Substitutions in an antibody Fv against a BrnT family toxin

The target is a BrnT family toxin from Hyphomicrobium, possibly a single domain of it: MGPAKAATNVVRHGVTFERAKDVFVDQKAIEALDESSSDEERWRILGRSSAGILMVVYTERRGRIRIISARMADKRERKTYLEQE

The starting Fv, with its heavy and light chains each numbered sequentially: VH: DVQLQESGPSLVKPSQTLSLTCSVTGDSVTSDAWSWIRKFPGNRLEYMGYVTGSGSAYYNPSLKSRISITRDTSKNQYYLDLNSVTTEDTATYYCANAALRYWGQGTLVTVSA VL: DIVLTQSPATLSVTPGNSVSLSCRASQSVDFFLHWYQQKSHESPRLLIKYARVLMSGIPSRFRGRGRGTRFRLSINSVETEDFGMYFCQQKLSRNWTFGGGTKLEIK

This is the structural model for those sequences.
């Protein structure tokens, strides 16, 4: 993945952009389409990183991935991730 | 454990509307977006479109004038309607989530006079 | 639309030998290229996401690589259960597209 462009990557609860990218290599990450508009889809990825289990929201724009937000998973999200088999 | 199952007719006459249902269990239809994909004779796959949990839809431009994808949150189902079918619409139709991780078994629909 | 060209169309192999399947995109899809296996009478199965990430439960003899426009799926020491169709798919840009497939068959 190249450097993220345009949209501000929001650092939340100690999560950096570099750690947010870890979710894309997680074999067990849970992905869902969060919402779409006429111009883009927004995806949620719940996955493991070096900082713990993260919820990352991203979109595609102009052929590039843009991370919109990243945060630590909450208790329910963490349970969902850990209980998948 | 998410499971999807297609249902609907296996034979449709030309010019009619092909209507299929996908039943979703193990997840709410509102928590993801849900896709229709078809496989033609000769093993070509075509992504047809999706509907989101809120009811917004995206359609493959090649189908846009003929396709509708909708959902019913109370039944936990989503639907494909493909209008004005021809024999070229003969295919196996699959439902799947947006990430294409969970797939139904597929249903063969033949368009024939 | 982004066209994905898979080659070869058919690949005949004796079990135990290794193979490599190609997928080429008409424009960059970065790492947003996914691989599916479809055996006879089954639904497609996601094997590899994001070009190189093996899905849980997929044997380690499968390996994906590539980024941008050129991608490969390799299978070390093909087993009899590996025969079937293999498709690449991009989900970076609308309209999401599949390659034409490679049929892996017994020699």
């Amino acid at each position: 993945m190249g450097p993220a462009k345009a949209a501000t990557n929001v650092v939340r609860h100690g999560v950096t952009f570099e750690r947010a990218k870890d979710v894309f290599v997680d074999q067990k990450a849970i992905e869902a389409l969060d919402e779409s508009s006429s111009d883009e889809e927004r995806w949620r990825i719940l996955g493991r990183s070096s900082a713990g289990i993260l919820m990352v929201v991203y979109t595609e724009r102009r052929g590039r991935i843009r991370i919109i937000s990243a945060r630590m998973a909450d208790k329910r999200e963490r349970k969902t991730y850990l209980e998948q088999e | 454990d998410v499971q999807l199952q297609e249902s609907g007719p296996s034979l449709v006459k030309p010019s009619q509307t092909l209507s299929l249902t996908c039943s979703v269990t193990g997840d709410s239809v509102t928590s993801d977006a849900w896709s229709w994909i078809r496989k033609f004779p000769g093993n070509r796959l075509e992504y047809m479109g999706y509907v989101t949990g809120s009811g917004s839809a995206y359609y493959n431009p090649s189908l846009k004038s003929r396709i509708s994808i909708t959902r019913d949150t109370s039944k936990n189902q989503y639907y494909l309607d493909l209008n004005s079918v021809t024999t070229e619409d003969t295919a196996t139709y699959y439902c799947a989530n947006a990430a294409l991780r969970y797939w139904g078994q597929g249903t063969l629909v033949t368009v024939s006079a | 639309d982004i066209v994905l060209t898979q080659s070869p169309a058919t690949l005949s192999v004796t079990p135990g030998n290794s193979v490599s399947l190609s997928c080429r995109a008409s424009q960059s899809v970065d790492f947003f290229l996914h691989w599916y296996q479809q055996k006879s009478h089954e639904s497609p199965r996601l094997l590899i996401k994001y070009a190189r990430v093996l899905m849980s439960g997929i044997p380690s003899r499968f390996r994906g690589r590539g980024r941008g426009t050129r991608f490969r799926l390799s299978i070390n020491s093909v087993e009899t259960e590996d025969f079937g169709m293999y498709f690449c798919q991009q989900k970076l840009s609308r309209n999401w597209t599949f390659g034409g497939g490679t049929k892996l068959e017994i020699k």

All structures and outcomes here come from computation, and none from experiment.

1. The first mutant is heavy D32I. Asp32, in CDR-H1, rests against target Ala32 and hydrogen bonds to the backbone of target Leu33. Following D32I, the complex is predicted to be far less stable, and the starting design remains the parent sequence. The mutant has no reliable placement on the target, so its contacts cannot be read. A branched hydrocarbon probably sits poorly beside exposed polar backbone.

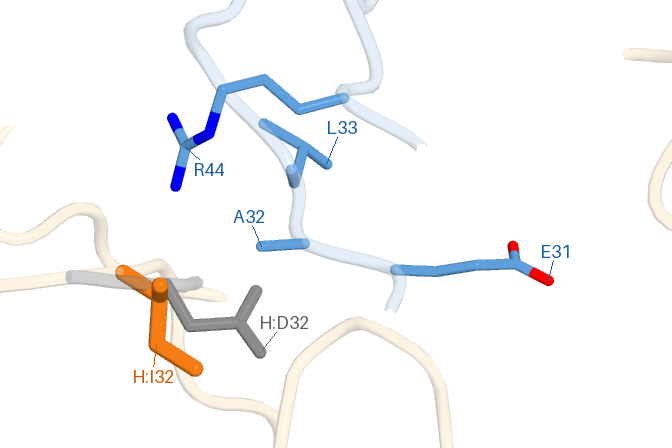
Heavy D32I near target Glu31, Ala32, Leu33 and Arg44, with the old side chain in gray, the new one in orange and target residues in blue. In every panel, a dashed line is a polar contact in that particular model; the description keeps to bonds found in a majority of the models.

2. Next is heavy T52N/light R94S. Heavy Thr52 only grazes target Leu33 and Ser36, while light Arg94, in CDR-L3, forms a salt bridge with target Glu41 and hydrogen bonds to the backbone of target Ser37 and Ser38. Predicted affinity falls sharply, and the pair is dropped. No dependable pose emerges. Removing a positive charge from beside this acidic loop is the likelier cause, though neither substitution is tried alone.

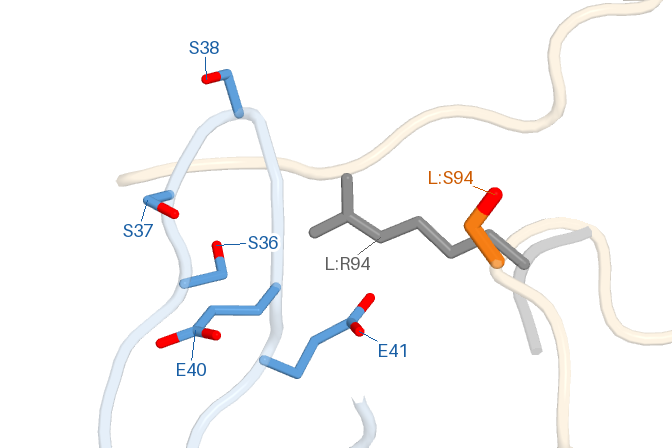
Light R94S with target Ser36, Ser37, Ser38, Glu40 and Glu41.

3. Heavy Y50P replaces a CDR-H2 tyrosine that lies against target Leu33, Ser36 and Glu41 and hydrogen bonds to the latter two. The mutant is predicted to bind far less tightly than the parent sequence, which stays. Its position on the target is uncertain. Proline offers neither the ring's reach nor its hydroxyl, and may also distort the strand that supports the loop.

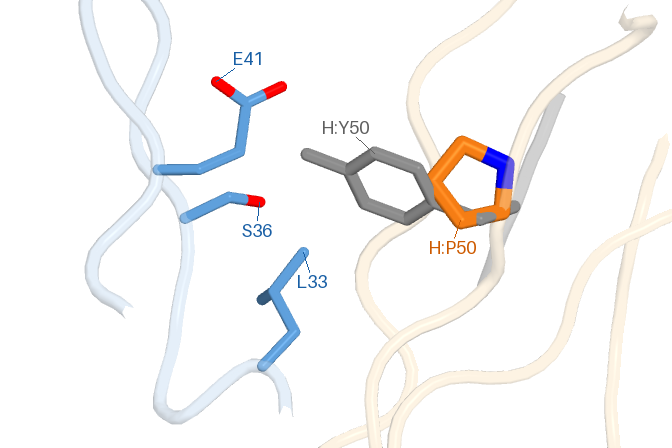
Heavy Y50P with target Leu33, Ser36 and Glu41.

4. In heavy S54P/light D30R, the serine being replaced hydrogen bonds to target Glu35, and the aspartate, in CDR-L1, has no persistent contact. The modelled complex is much less stable, so both are discarded. It has no trustworthy pose to inspect. Proline removes hydrogen bond donors near target Glu35, and arginine may bring a like charge toward target Arg64; either could be responsible.

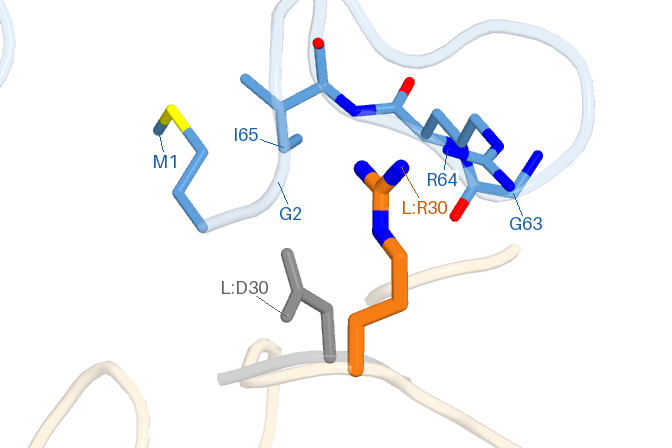
Light D30R with target Met1, Gly2, Gly63, Arg64 and Ile65.

5. Heavy S31F changes a CDR-H1 residue whose backbone hydrogen bonds to target Arg44. Under S31F, predicted affinity goes up, and this mutant becomes the parent sequence. Phe31 keeps the same backbone bond, and its ring finds no steady partner, so the contacts do not explain the gain.

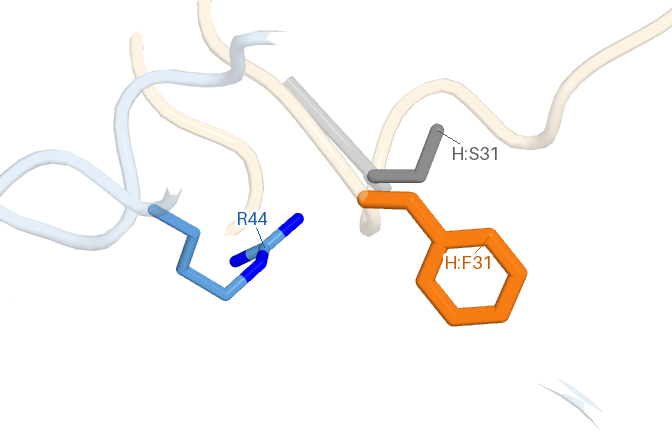
Heavy S31F beside target Arg44.

6. Light W96K replaces a CDR-L3 tryptophan that leans on target Trp43. The mutant is predicted to bind more tightly than the parent sequence and takes its place. Lys96 still touches target Trp43 and adds a salt bridge to target Glu41, while light Arg94 gains a hydrogen bond to target Ser36. Lysine probably suits this spot because its aliphatic stem can lie against the indole while its charged tip reaches the carboxylate.

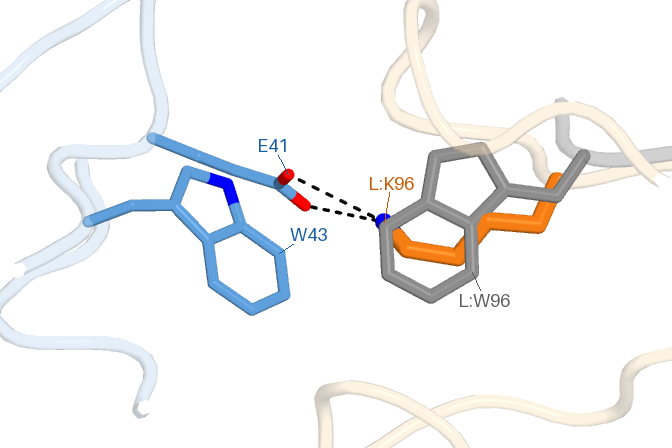
Light W96K with target Glu41 and Trp43.

7. Heavy Y50E/light S56R alters the tyrosine that meets target Leu33, Ser36 and Glu41, together with a CDR-L2 serine that just brushes target Gln27 and Lys28. The complex is predicted to be far less stable, and the parent sequence is kept. The mutant cannot be placed with confidence. A carboxylate facing target Glu41 should be repelled, although an arginine near target Lys28 could also contribute.

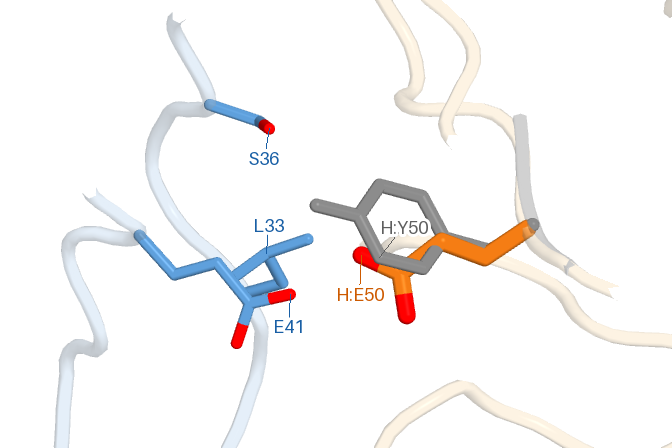
Heavy Y50E with target Leu33, Ser36 and Glu41.

8. Light Y50N concerns the other chain's Tyr50, in CDR-L2, which lies against target Phe24 and hydrogen bonds to target Glu31 and Tyr58. Computed affinity holds about steady, and the substitution is not adopted. Asn50 hydrogen bonds to the backbone of target Phe24, and light Phe31 and Phe32 now contact that residue. These new contacts may compensate for the missing ring and hydroxyl.

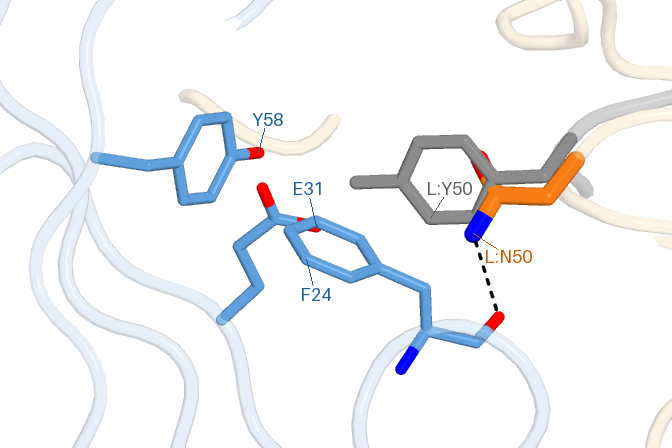
Light Y50N with target Phe24, Glu31 and Tyr58.

9. In heavy D32N/light L92M, the aspartate is the one touching target Ala32 and the Leu33 backbone, and the CDR-L3 leucine rests on target Glu60 and Gly63. The mutant is expected to bind about as tightly as the parent sequence, which is retained. Asn32 loses the hydrogen bond and only skims target Ala32 and Glu35, while Met92 extends to target Ile65. CDR-H2 trades contacts at target Ser36 for others at Glu35. Gains and losses may cancel, but the aspartate's hydrogen bond appears dispensable.

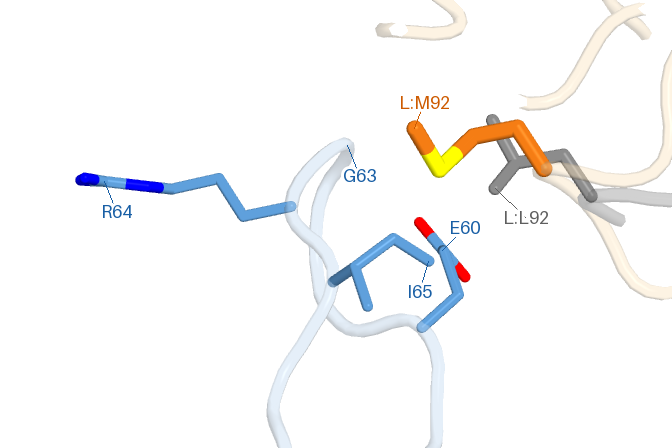
Light L92M with target Glu60, Gly63, Arg64 and Ile65.

10. Light F32G/Y50F removes a CDR-L1 ring that contacts target Ile65, along with the tyrosine hydroxyl that bonds to target Glu31 and Tyr58. The modelled complex is more stable, and both substitutions enter the parent sequence. Gly32 scarcely reaches the target, but Phe50 now nestles against target Phe24, Ile45 and Tyr58. Heavy CDR-H2 also gains hydrogen bonds to target Glu35 and gives up Ser36. Glycine may make room for the phenyl ring to settle into this hydrophobic patch, though the credit cannot be divided between the substitutions.

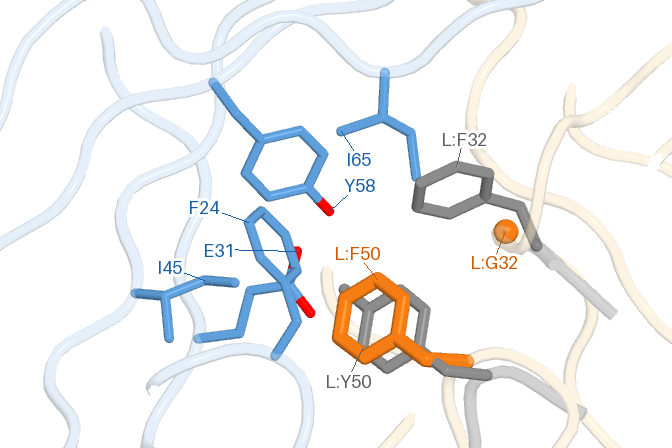
Light F32G/Y50F with target Phe24, Glu31, Ile45, Tyr58 and Ile65.

11. Heavy D32E/light L54D lengthens the aspartate at target Ala32 and Leu33, and replaces a CDR-L2 leucine whose backbone hydrogen bonds to target Gln27. Predicted affinity is essentially unchanged, and neither is carried forward. Glu32 loses the bond to target Leu33 and makes only glancing contacts, while Asp54 keeps the backbone bond, which needs no particular side chain. Since asparagine and glutamate are both tolerated at heavy 32 in paired mutants, isoleucine's penalty probably reflects its shape or lack of polarity.

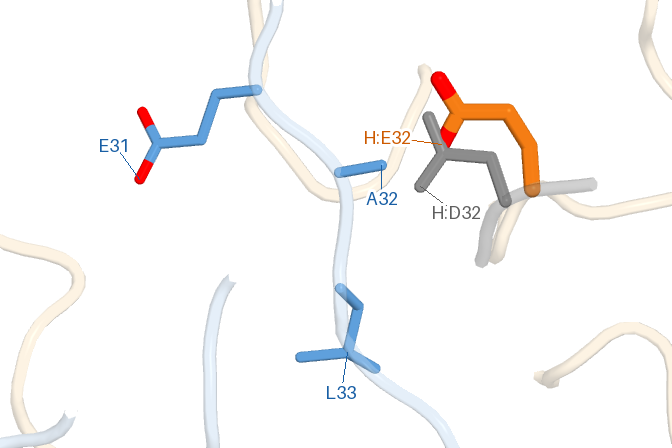
Heavy D32E with target Glu31, Ala32 and Leu33.

12. In heavy F31Y/Y50L, Phe31 starts with its backbone bond to target Arg44, and Tyr50 with packing on target Leu33 and a hydrogen bond to target Glu41. The mutant is predicted to bind less tightly than the parent sequence and is set aside. Tyr31 keeps the backbone bond, and Leu50 still touches target Leu33 but cannot bond to Glu41. Neighbouring heavy chain contacts with target Leu33 and Glu35 are lost, though light Arg94 gains some at target Ser36 and Ser37. The change at heavy 50 is the likelier culprit, without being isolated.

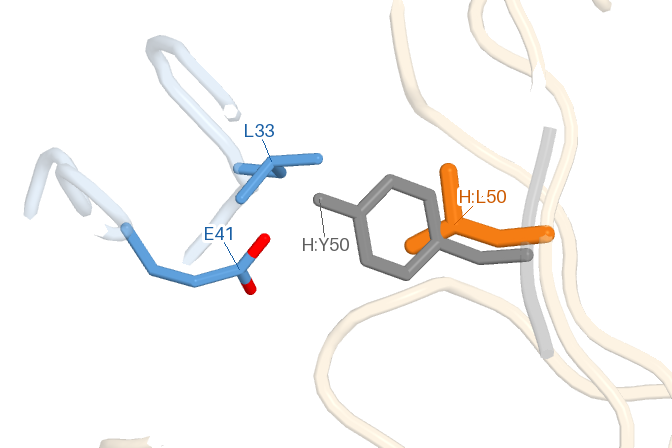
Heavy Y50L with target Leu33 and Glu41.

13. Heavy A98Y enlarges a CDR-H3 alanine that sits against target Trp43. Following A98Y, the complex is predicted to be far less stable, and alanine stays. Tyr98 itself touches target Ala32, Leu33 and Trp43 and hydrogen bonds to target Glu41. However, heavy Phe31 and Asp32 lose their hold on target Arg44, Ala32 and Leu33. The ring probably acts as a wedge, making its own contacts at the expense of CDR-H1.

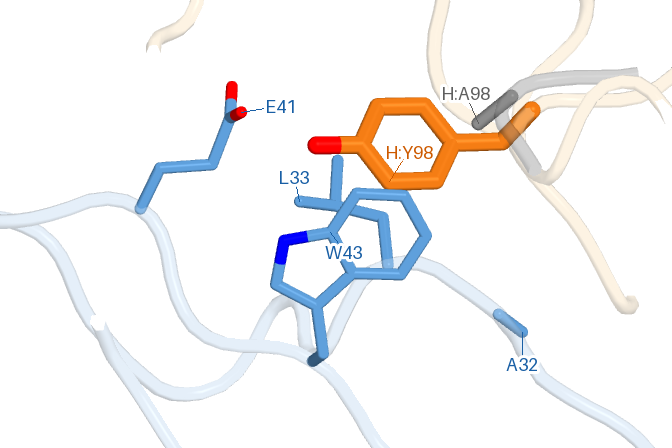
Heavy A98Y with target Ala32, Leu33, Glu41 and Trp43.

14. Light R52Y replaces a CDR-L2 arginine in marginal contact with target Val25. Modelled affinity stays about level, so the parent sequence stands. Tyr52 is equally peripheral, and the loss of a hydrogen bond between heavy Gly53 and target Glu35 has no evident cost. This position probably lies too near the rim for charge or aromaticity to matter much.

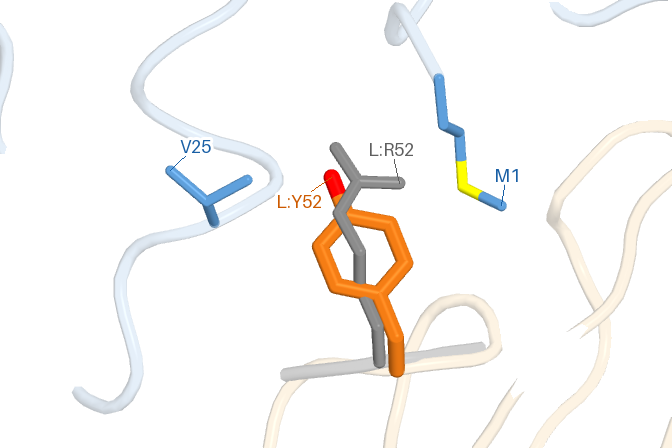
Light R52Y with target Met1 and Val25.

15. Heavy S54T adds a methyl group to a serine that now bonds to target Glu35 through both its backbone and its hydroxyl. The mutant is predicted to bind about as tightly as the parent sequence, and serine is kept. Thr54 rests against target Glu35 without either hydrogen bond. Such bonds may be worth little on an exposed loop, where water competes for them.

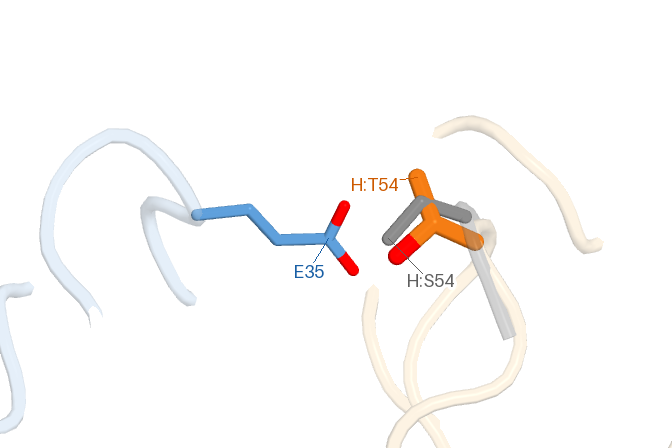
Heavy S54T beside target Glu35.

16. Light F50L replaces the ring that lies against target Phe24, Ile45 and Tyr58. The computed complex is less stable, and phenylalanine stays. Leu50 reaches only target Phe24, while light Ser28 and Asp30 lose packing on target Gly63 and Ile65. Leucine appears too short to span the patch, so being hydrophobic is not enough. The tolerated asparagine had a hydrogen bond of its own and help from light Phe32, and this mutant has neither.

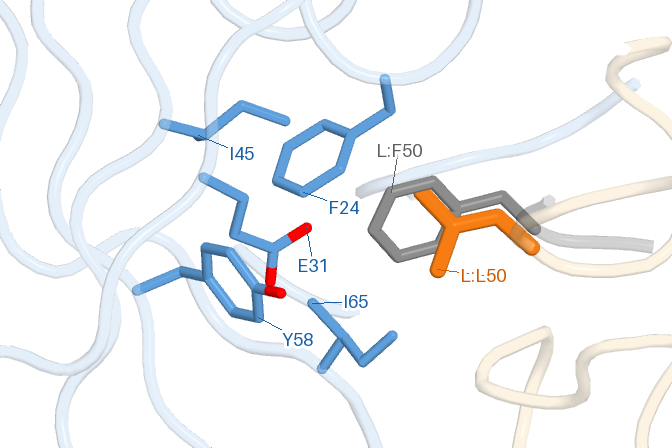
Light F50L with target Phe24, Glu31, Ile45, Tyr58 and Ile65.

17. Light S28I changes a CDR-L1 serine that touches target Gly63 and hydrogen bonds to its backbone. Under S28I, predicted affinity holds about steady, and the parent sequence is unchanged. Ile28 keeps the packing without the bond, while heavy Tyr50 and Thr52 gain contacts with target Glu41 and Glu35. The serine's hydrogen bond is probably minor or offset by those gains.

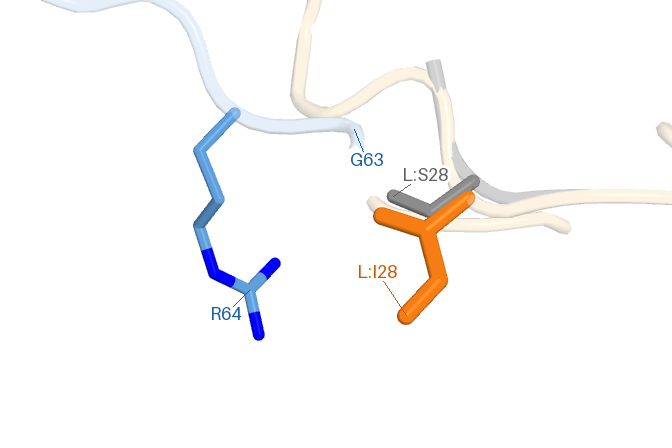
Light S28I with target Gly63 and Arg64.

The best design overall is mutant 10, carrying heavy S31F and light F32G/Y50F/W96K. It is predicted to bind far better than the starting Fv, with a confidently modelled interface.

Its sequence is: VH: DVQLQESGPSLVKPSQTLSLTCSVTGDSVTFDAWSWIRKFPGNRLEYMGYVTGSGSAYYNPSLKSRISITRDTSKNQYYLDLNSVTTEDTATYYCANAALRYWGQGTLVTVSA VL: DIVLTQSPATLSVTPGNSVSLSCRASQSVDFGLHWYQQKSHESPRLLIKFARVLMSGIPSRFRGRGRGTRFRLSINSVETEDFGMYFCQQKLSRNKTFGGGTKLEIK

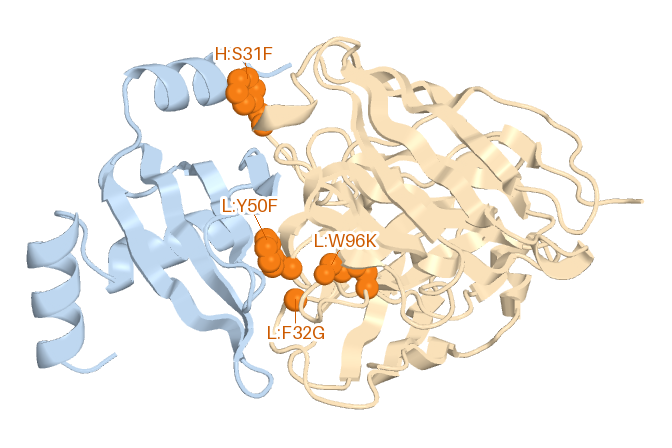
The whole final complex, with the target in pale blue, the Fv in pale orange and side chains that differ from the start as orange spheres.

For this target, the predictions favor positive charge in CDR-L3, with light Arg94 and Lys96 pairing with target Glu41, and light Lys91 with target Glu31. They favor tyrosine at heavy 50, which both covers target Leu33 and donates a hydrogen bond to Glu41. At the hydrophobic patch of target Phe24, Ile45 and Tyr58, they favor phenylalanine at light 50, accompanied by glycine at light 32. Heavy 98 is best kept small against target Trp43, and heavy 32 polar beside target Ala32 and Leu33. Phenylalanine is preferred to serine at heavy 31, for reasons the contacts leave open. Light 28, 52 and 54 and heavy 54 tolerate some change without predicted benefit.

The predictions weigh against isoleucine at heavy 32, proline at heavy 50, a bulky ring at heavy 98 and leucine at light 50. Less certainly, because the evidence comes from paired substitutions, they discourage glutamate or leucine at heavy 50, removal of light Arg94, and proline at heavy 54 combined with arginine at light 30.